Mutating a minibinder against Ahniella acetolactate synthase

The starting design is a 68-residue minibinder with three helices, set against acetolactate synthase from Ahniella, or possibly one domain of it.

Target: MIRQQSMRVLLRRSEGALLRLIGTVQRRGFEVTDIATHAQDHDSWLVMLKVESNRELRLLERQVEKLYDVIELIEEAPRFEHPALAAYA

Starting design: MSEAERAAAEFIEEFGGEDFLEELFEILRTIRSIAARTKDPERREFLRGLAAEAEEFIRALEAEARRQ

The two are predicted to dock like this:
């Protein structure tokens, strides 16, 4: 069963870092369907990817966290910290 | 060598050759597809910038291949 899943990655602002991340995701058999970013600070940004695959997200996460450019994977934000989602919680 | 230049060199060396060029074109297609369906102007402009970065890597790889 193909599922849409999301992954939040705190990424270094290195040249090509986001492209390398996308490439890694695609090499592991995940289709990238959305990309969003948010500034974190001067040296990093938060990257949110939506992906689709019939593979377990945990397998992708293990590969992504090994990348030099990846500082860490971020747990999904609590739904109460998102005002629009909090209204539906 | 700057950290960014070292990271770029490692990226090219690790994936180099014909397979990496095909991978970059796939990445570019993905970014363009997402940008085409993104309504927010700021996000769309970011995605267009990311696509331009991918195009620069493609041009650099093609130029390197010609040098042998």
């Amino acid at each position: 069963m193909i599922r849409q899943q999301s992954m939040r990655v705190l990424l270094r602002r290195s040249e090509g870092a986001l492209l390398r991340l996308i490439g890694t995701v695609q090499r592991r058999g995940f289709e990238v369907t959305d990309i969003a970013t948010h500034a974190q600070d001067h040296d990093s940004w938060l990257v949110m990817l939506k992906v689709e695959s019939n593979r377990e997200l945990r397998l992708l996460e293990r590969q992504v966290e090994k990348l030099y450019d990846v500082i860490e994977l971020i747990e999904e934000a609590p739904r109460f910290e998102h005002p629009a989602l909090a209204a539906y919680a | 060598m700057s950290e960014a230049e070292r990271a770029a060199a490692e990226f090219i060396e690790e994936f180099g050759g014909e397979d990496f060029l095909e991978e970059l074109f796939e990445i570019l297609r993905t970014i363009r597809s997402i940008a085409a369906r993104t309504k927010d102007p700021e996000r769309r402009e970011f995605l267009r910038g990311l696509a331009a970065e991918a195009e620069e890597f493609i041009r650099a790889l093609e130029a390197e291949a010609r040098r042998q």

All structures and outcomes here come from a prediction model, and real binding may differ.

Binder helix 1 rests F11 and F15 against the target's R20 and R27. Helix 2 crosses the target helix at I22, G23 and Q26 and reaches the strand from V32 to I35. Helix 3 runs from that strand to the target's L18, L19 and E15. Mutations are always in the binder, and each trial builds on the current lead, the best design so far.

Trial 1 makes F11W and E23K. F11 lies against the target's R20, and E23 forms a salt bridge with its R27. The predicted effect on binding is essentially nothing, so neither is kept. W11 adds contact with L19, while K23 puts a positive charge beside R27. A gain may offset a loss, or both may matter little.

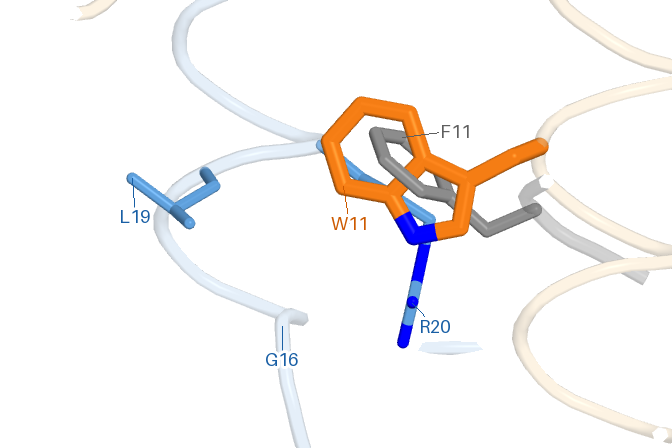
F11W beside target G16, L19 and R20, with the old side chain gray, the new one orange and the target blue. These views use one predicted model apiece and draw its polar contacts as dashes; the description keeps to bonds found in a majority of the models.

Trial 2 makes E3I and A54R. E3 has no steady partner, and A54 in helix 3 touches the target's L19. The model expects greatly diminished binding and cannot place the binder with confidence. A long, charged arginine plausibly fits badly against that leucine, though I3 may contribute.

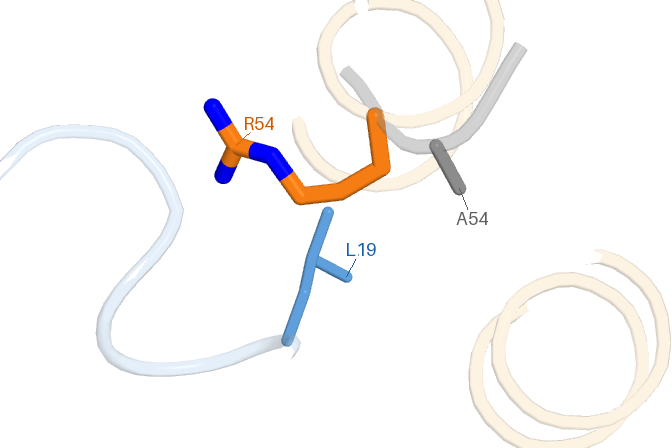
A54R near target L19, with the variant laid onto the earlier pose.

Trial 3 pairs E23Y with I34K. E23 bridges to the target's R27, and I34 lies along its strand from V32 to I35. This binder is predicted to grip far worse, and no reliable pose emerges. Burying a lysine charge against the strand is a likely cause, but it is not tested alone.

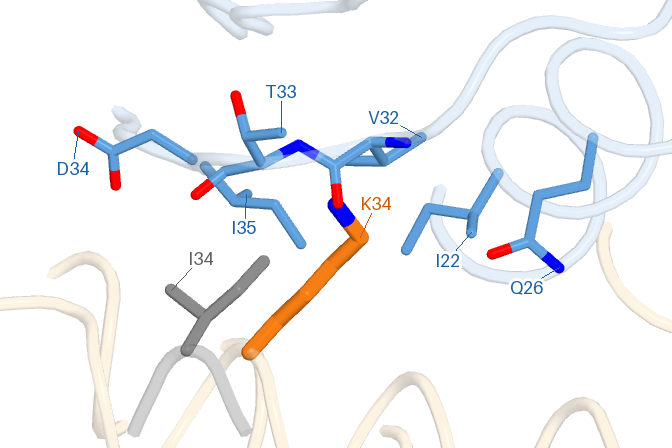
I34K near target I22, Q26 and V32 to I35, with the variant laid onto the earlier pose.

Trial 4 makes F15Y and E53Y. F15 leans on the target's R27, while E53 hydrogen-bonds to the G16 backbone and touches L19. The pair reduces predicted binding. Y15 loses its hold on R27, and Y53 trades the backbone bond for one to E15. Either loss could outweigh the new contacts.

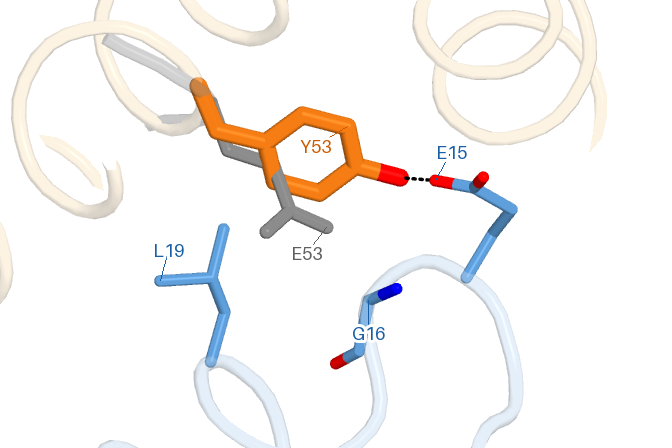
E53Y with target E15, G16 and L19.

Trial 5 makes A7G and S33R. A7 only grazes the target's R20, and S33 in helix 2 has no steady partner. The model expects improved binding, and both enter the current lead. G7 makes no lasting contact, but R33 forms a salt bridge with E31 on the target strand. That new charge pair is the likelier source of the gain.

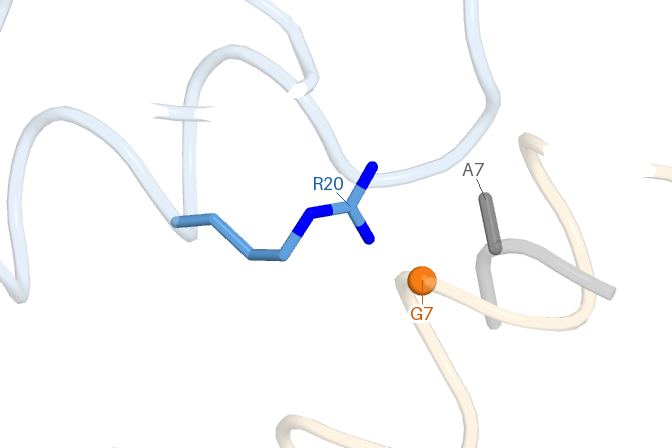
A7G beside target R20.

Trial 6 makes I27V and A54V. I27 in helix 2 covers the target's L19, I22 and G23, and A54 also meets L19. The modelled grip is far worse. V27 reaches only I22. V54 still touches L19, but binder F46, L47 and L50 each lose a hydrophobic contact. Shrinking one side chain while enlarging the other probably disturbs a close fit.

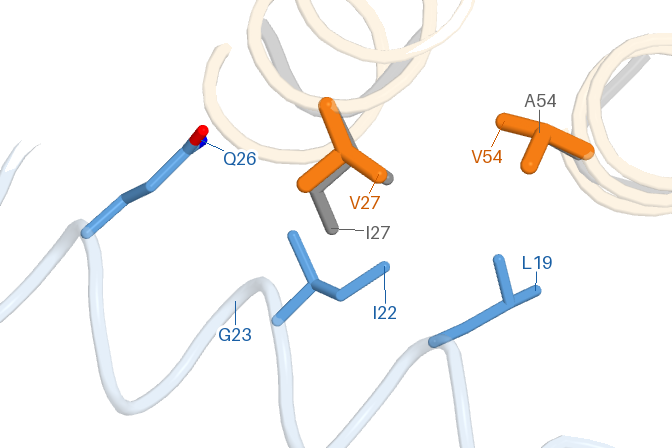
I27V and A54V with target L19, I22, G23 and Q26.

Trial 7 makes R43L and L50Q in helix 3. R43 forms a salt bridge with the target's D34 and hydrogen bonds to the I35 backbone and Y88. L50 covers L18 and L19. These mutations reduce predicted binding. L43 merely brushes the strand, and Q50 keeps only L18. Leucine cannot supply arginine's polar bonds, and glutamine is probably a poorer cover for a greasy patch.

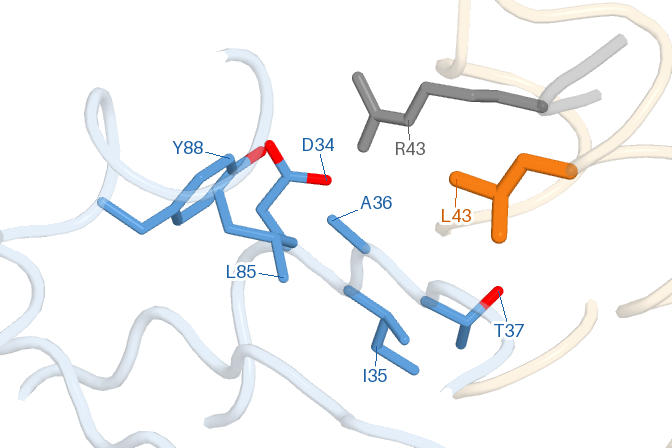
R43L with target D34 to T37, L85 and Y88.

Trial 8 makes D40E and E53R. D40, in a loop, skims the target's H82, and E53 holds the G16 backbone. The model expects sharply diminished binding. E40 has no steady partner. R53 gains a salt bridge with E15, but the backbone bond goes, F46 leaves L18 and W45, and L50 leaves L19. The charge pair seems a poor exchange for helix 3's seating.

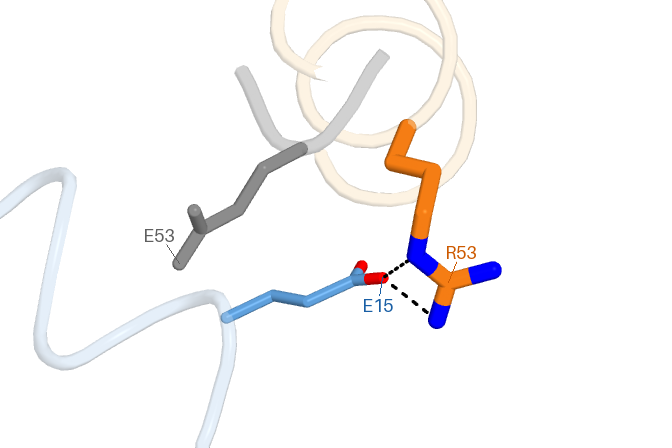
E53R near target E15, with the old binder laid onto the new pose.

Trial 9 makes L50Y and E53D. L50 sits on the target's L18 and L19, and E53 reaches G16 and L19. The predicted grip is worse. Y50 adds contact with W45 and a bond to the L18 backbone, but D53 appears too short to reach its partners. Binder F46 also loses L18, and T30 its bond to Q26. Every replacement for E53 so far gives up the G16 bond, suggesting that both length and charge matter.

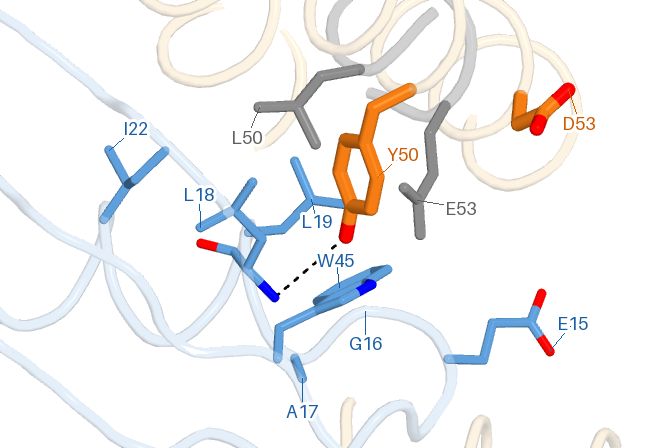
L50Y and E53D with target E15 to L19, I22 and W45.

Trial 10 makes F15Q and R43W. F15 rests on the target's R27, and R43 ties into D34, I35 and Y88. The variant greatly reduces predicted binding. Q15 has no steady contact. W43 keeps the I35 backbone bond and meets A36, E81 and H82, but this extra surface apparently cannot make up for the lost salt bridge and other contacts.

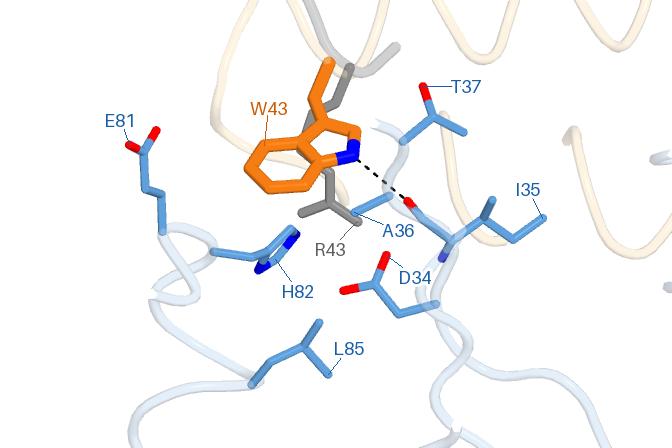
R43W with target D34 to T37, E81, H82 and L85.

Trial 11 combines F15Y with I34W. F15 touches the target's R27, and I34 nestles against its strand. The model expects much weaker binding. Y15 stays on R27 and bonds to the T24 backbone, and W34 bonds to the T33 backbone. However, binder T30, R37 and R43 lose their hydrogen bonds to Q26, T33 and Y88. The large indole may wedge its neighbours away from the target.

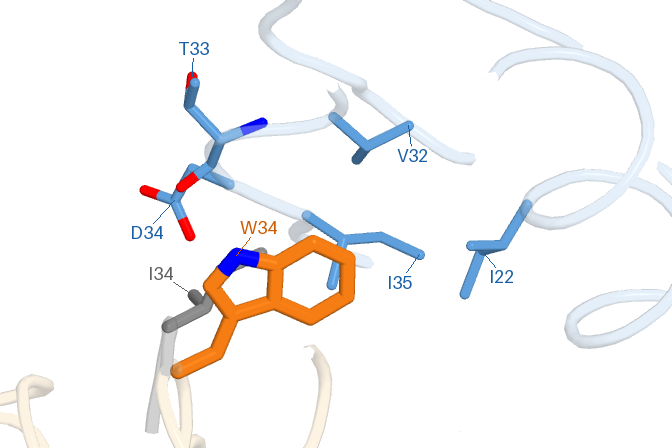
I34W with target I22 and V32 to I35.

Trial 12 makes R37K and R43E. R37 hydrogen-bonds to the target's T33 backbone, and R43 pairs with D34. The predicted grip is worse. K37 finds no steady partner, E43 only grazes A36, and the binder shifts, gaining contacts along helix 1 while losing some at G23, Q26 and L18. An acid near D34 is probably repelled, and lysine seems not to reproduce arginine's backbone bond.

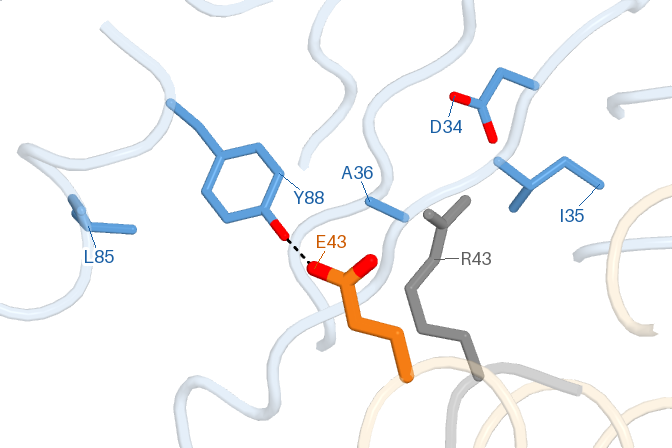
R43E with target D34, I35, A36, L85 and Y88.

Trial 13 makes E3F and F46Y. E3 has no steady partner, while F46 fits among the target's L18, T37 and W45. The pair lowers predicted binding. F3 reaches E15. Y46 hydrogen-bonds to T37 but leaves L18 and W45, and L50 loses both target leucines. Satisfying the hydroxyl may draw the ring out of its hydrophobic seat.

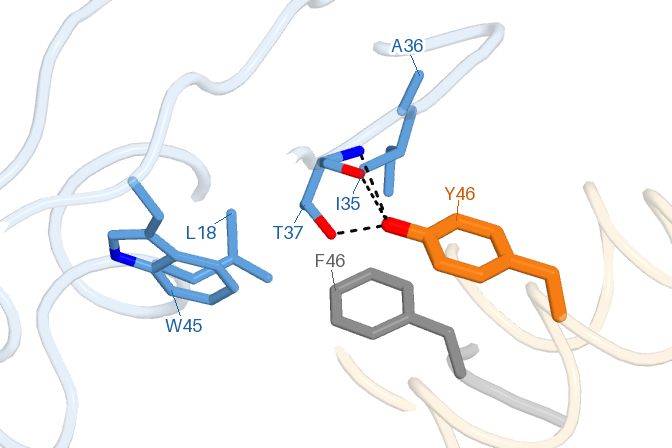
F46Y with target L18, I35, A36, T37 and W45.

Trial 14 makes R43H and A54I. R43 bonds to the target's D34, I35 and Y88, and A54 abuts L19. The model expects greatly diminished binding. H43 hydrogen-bonds to D34 and the I35 backbone, without a salt bridge. I54 stays on L19, but binder I27, I31 and F46 each lose a contact. As with valine and arginine, extra bulk at 54 may hold the surfaces apart.

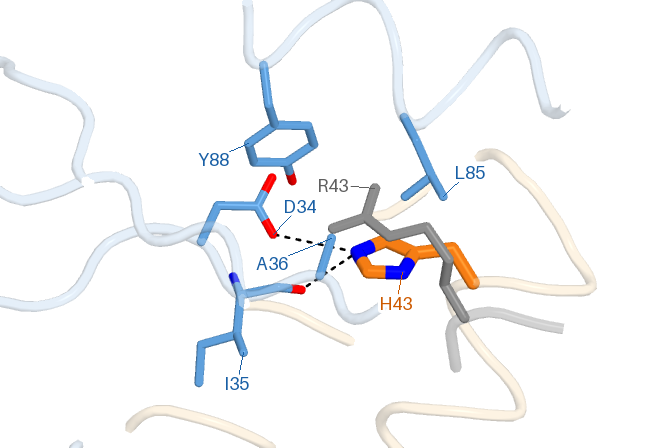
R43H with target D34, I35, A36, L85 and Y88.

Trial 15 makes A4W and I27Y. A4 lightly touches the target's Y68, and I27 fits against L19, I22 and G23. The predicted grip is far worse, with no dependable placement. Tyrosine may be too large for the space where valine seemed too small, although W4 could also interfere.

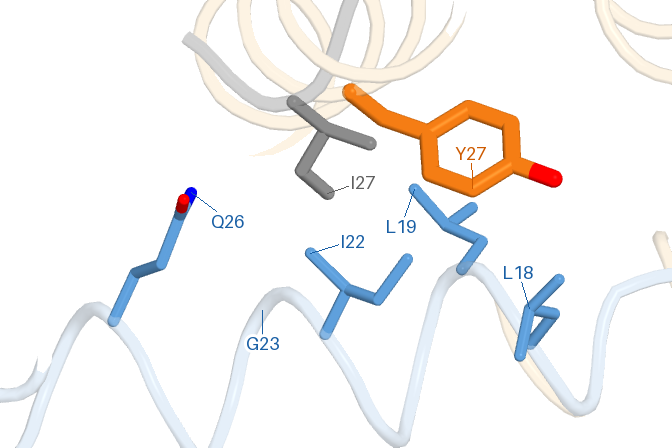
I27Y with target L18, L19, I22, G23 and Q26.

Trial 16 makes E23M and E42K. E23 pairs with the target's R27, and E42 has no steady partner. The variant reduces predicted binding. M23 touches R27 without a salt bridge, K42 stays free, and R43 loses its bond to Y88. Since E23K also removed the bridge at no net cost, these contacts do not clearly explain the decline.

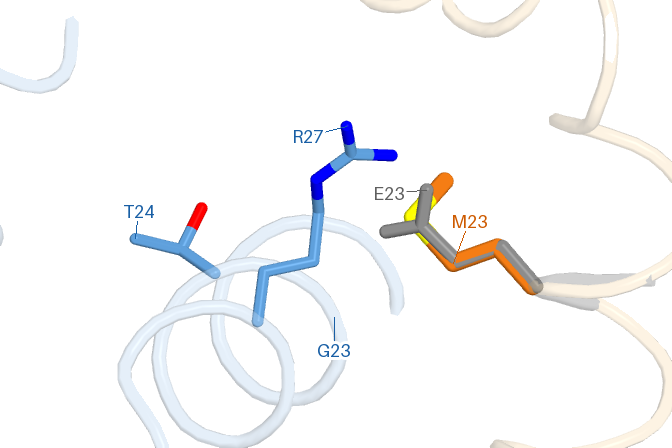
E23M with target G23, T24 and R27.

Trial 17 makes F15L and F57E. F15 lies on the target's R27, and F57 covers E15, G16 and L19. The model expects improved binding, and both join the current lead. L15 keeps R27, while E57 makes no steady contact. Helix 1 gains a hydrogen bond from E3 to the target's S14, along with contacts from A4 to E15 and R6 to Y68. Removing one or both rings may let it settle closer.

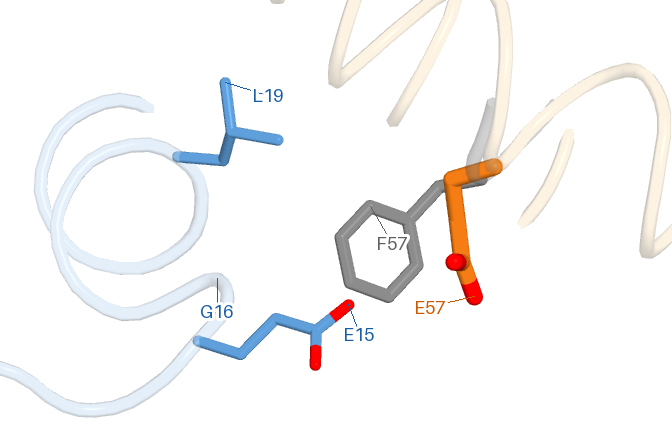
F57E with target E15, G16 and L19.

Trial 18 makes E23T and E26G. In the current lead, E23 touches the target's R27 without a salt bridge, and E26 grazes Q26. The modelled grip is about the same, so neither is kept. T23 has no steady partner, and G26 still skims Q26. Both side chains seem dispensable here.

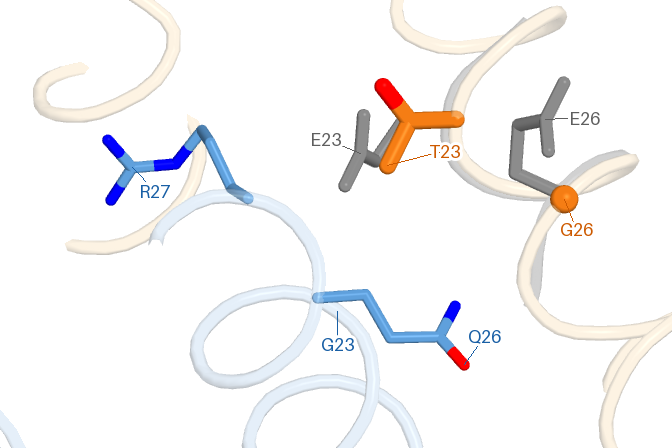
E23T and E26G with target G23, Q26 and R27.

Trial 19 pairs E3N with E23T. E3 bonds to the target's S14 and touches Y68, and E23 rests on R27. The pair improves predicted binding and becomes the current lead. N3 now hydrogen-bonds to Y68 while lying against it, and T23 again has no steady contact. Since E23T brought no gain alongside E26G, the asparagine is the more probable cause.

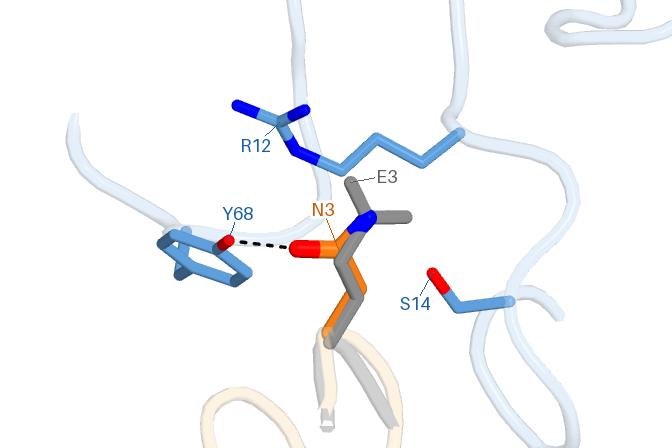
E3N with target R12, S14 and Y68.

The best design overall is that of trial 19, carrying E3N, A7G, F15L, E23T, S33R and F57E. It has a confidently modelled interface and is predicted to bind far better than the start.

Final design: MSNAERGAAEFIEELGGEDFLETLFEILRTIRRIAARTKDPERREFLRGLAAEAEEEIRALEAEARRQ

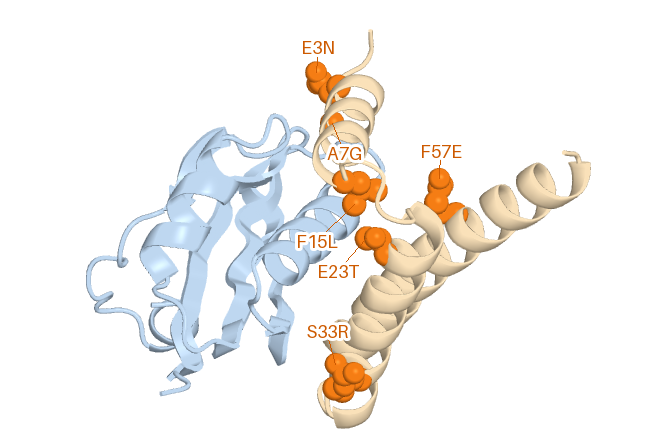
The final complex, with the target pale blue, the binder pale orange and the side chains that differ from the start as orange spheres.

Because mutations came in pairs, preferences at single positions remain inferences. The predictions favor a closely fitted hydrophobic centre: binder I27 and I31 against the target's I22, I34 and L47 on its strand, F46 among L18, T37 and W45, and L50 and a small A54 over L19. Variants that change size or add polarity at 27, 34, 46, 50 or 54 all fare worse, even when they gain hydrogen bonds.

Around that centre, the predictions favor polar side chains with the right reach: R43 for the target's D34 and I35 backbone, R37 for the T33 backbone, T30 for Q26 and E53 for the G16 backbone. Arginine at 33 arrived with a gain, though its bridge to E31 is not among the final contacts. Along helix 1, they favor asparagine at 3 beside the target's Y68, an aromatic at 11 on R20, and leucine at 15 on R27, together with glutamate at 57. Position 23 needs no salt bridge. They disfavor an acid facing D34, polar groups at 15, and any new contact that unseats helix 3 from L18 and L19.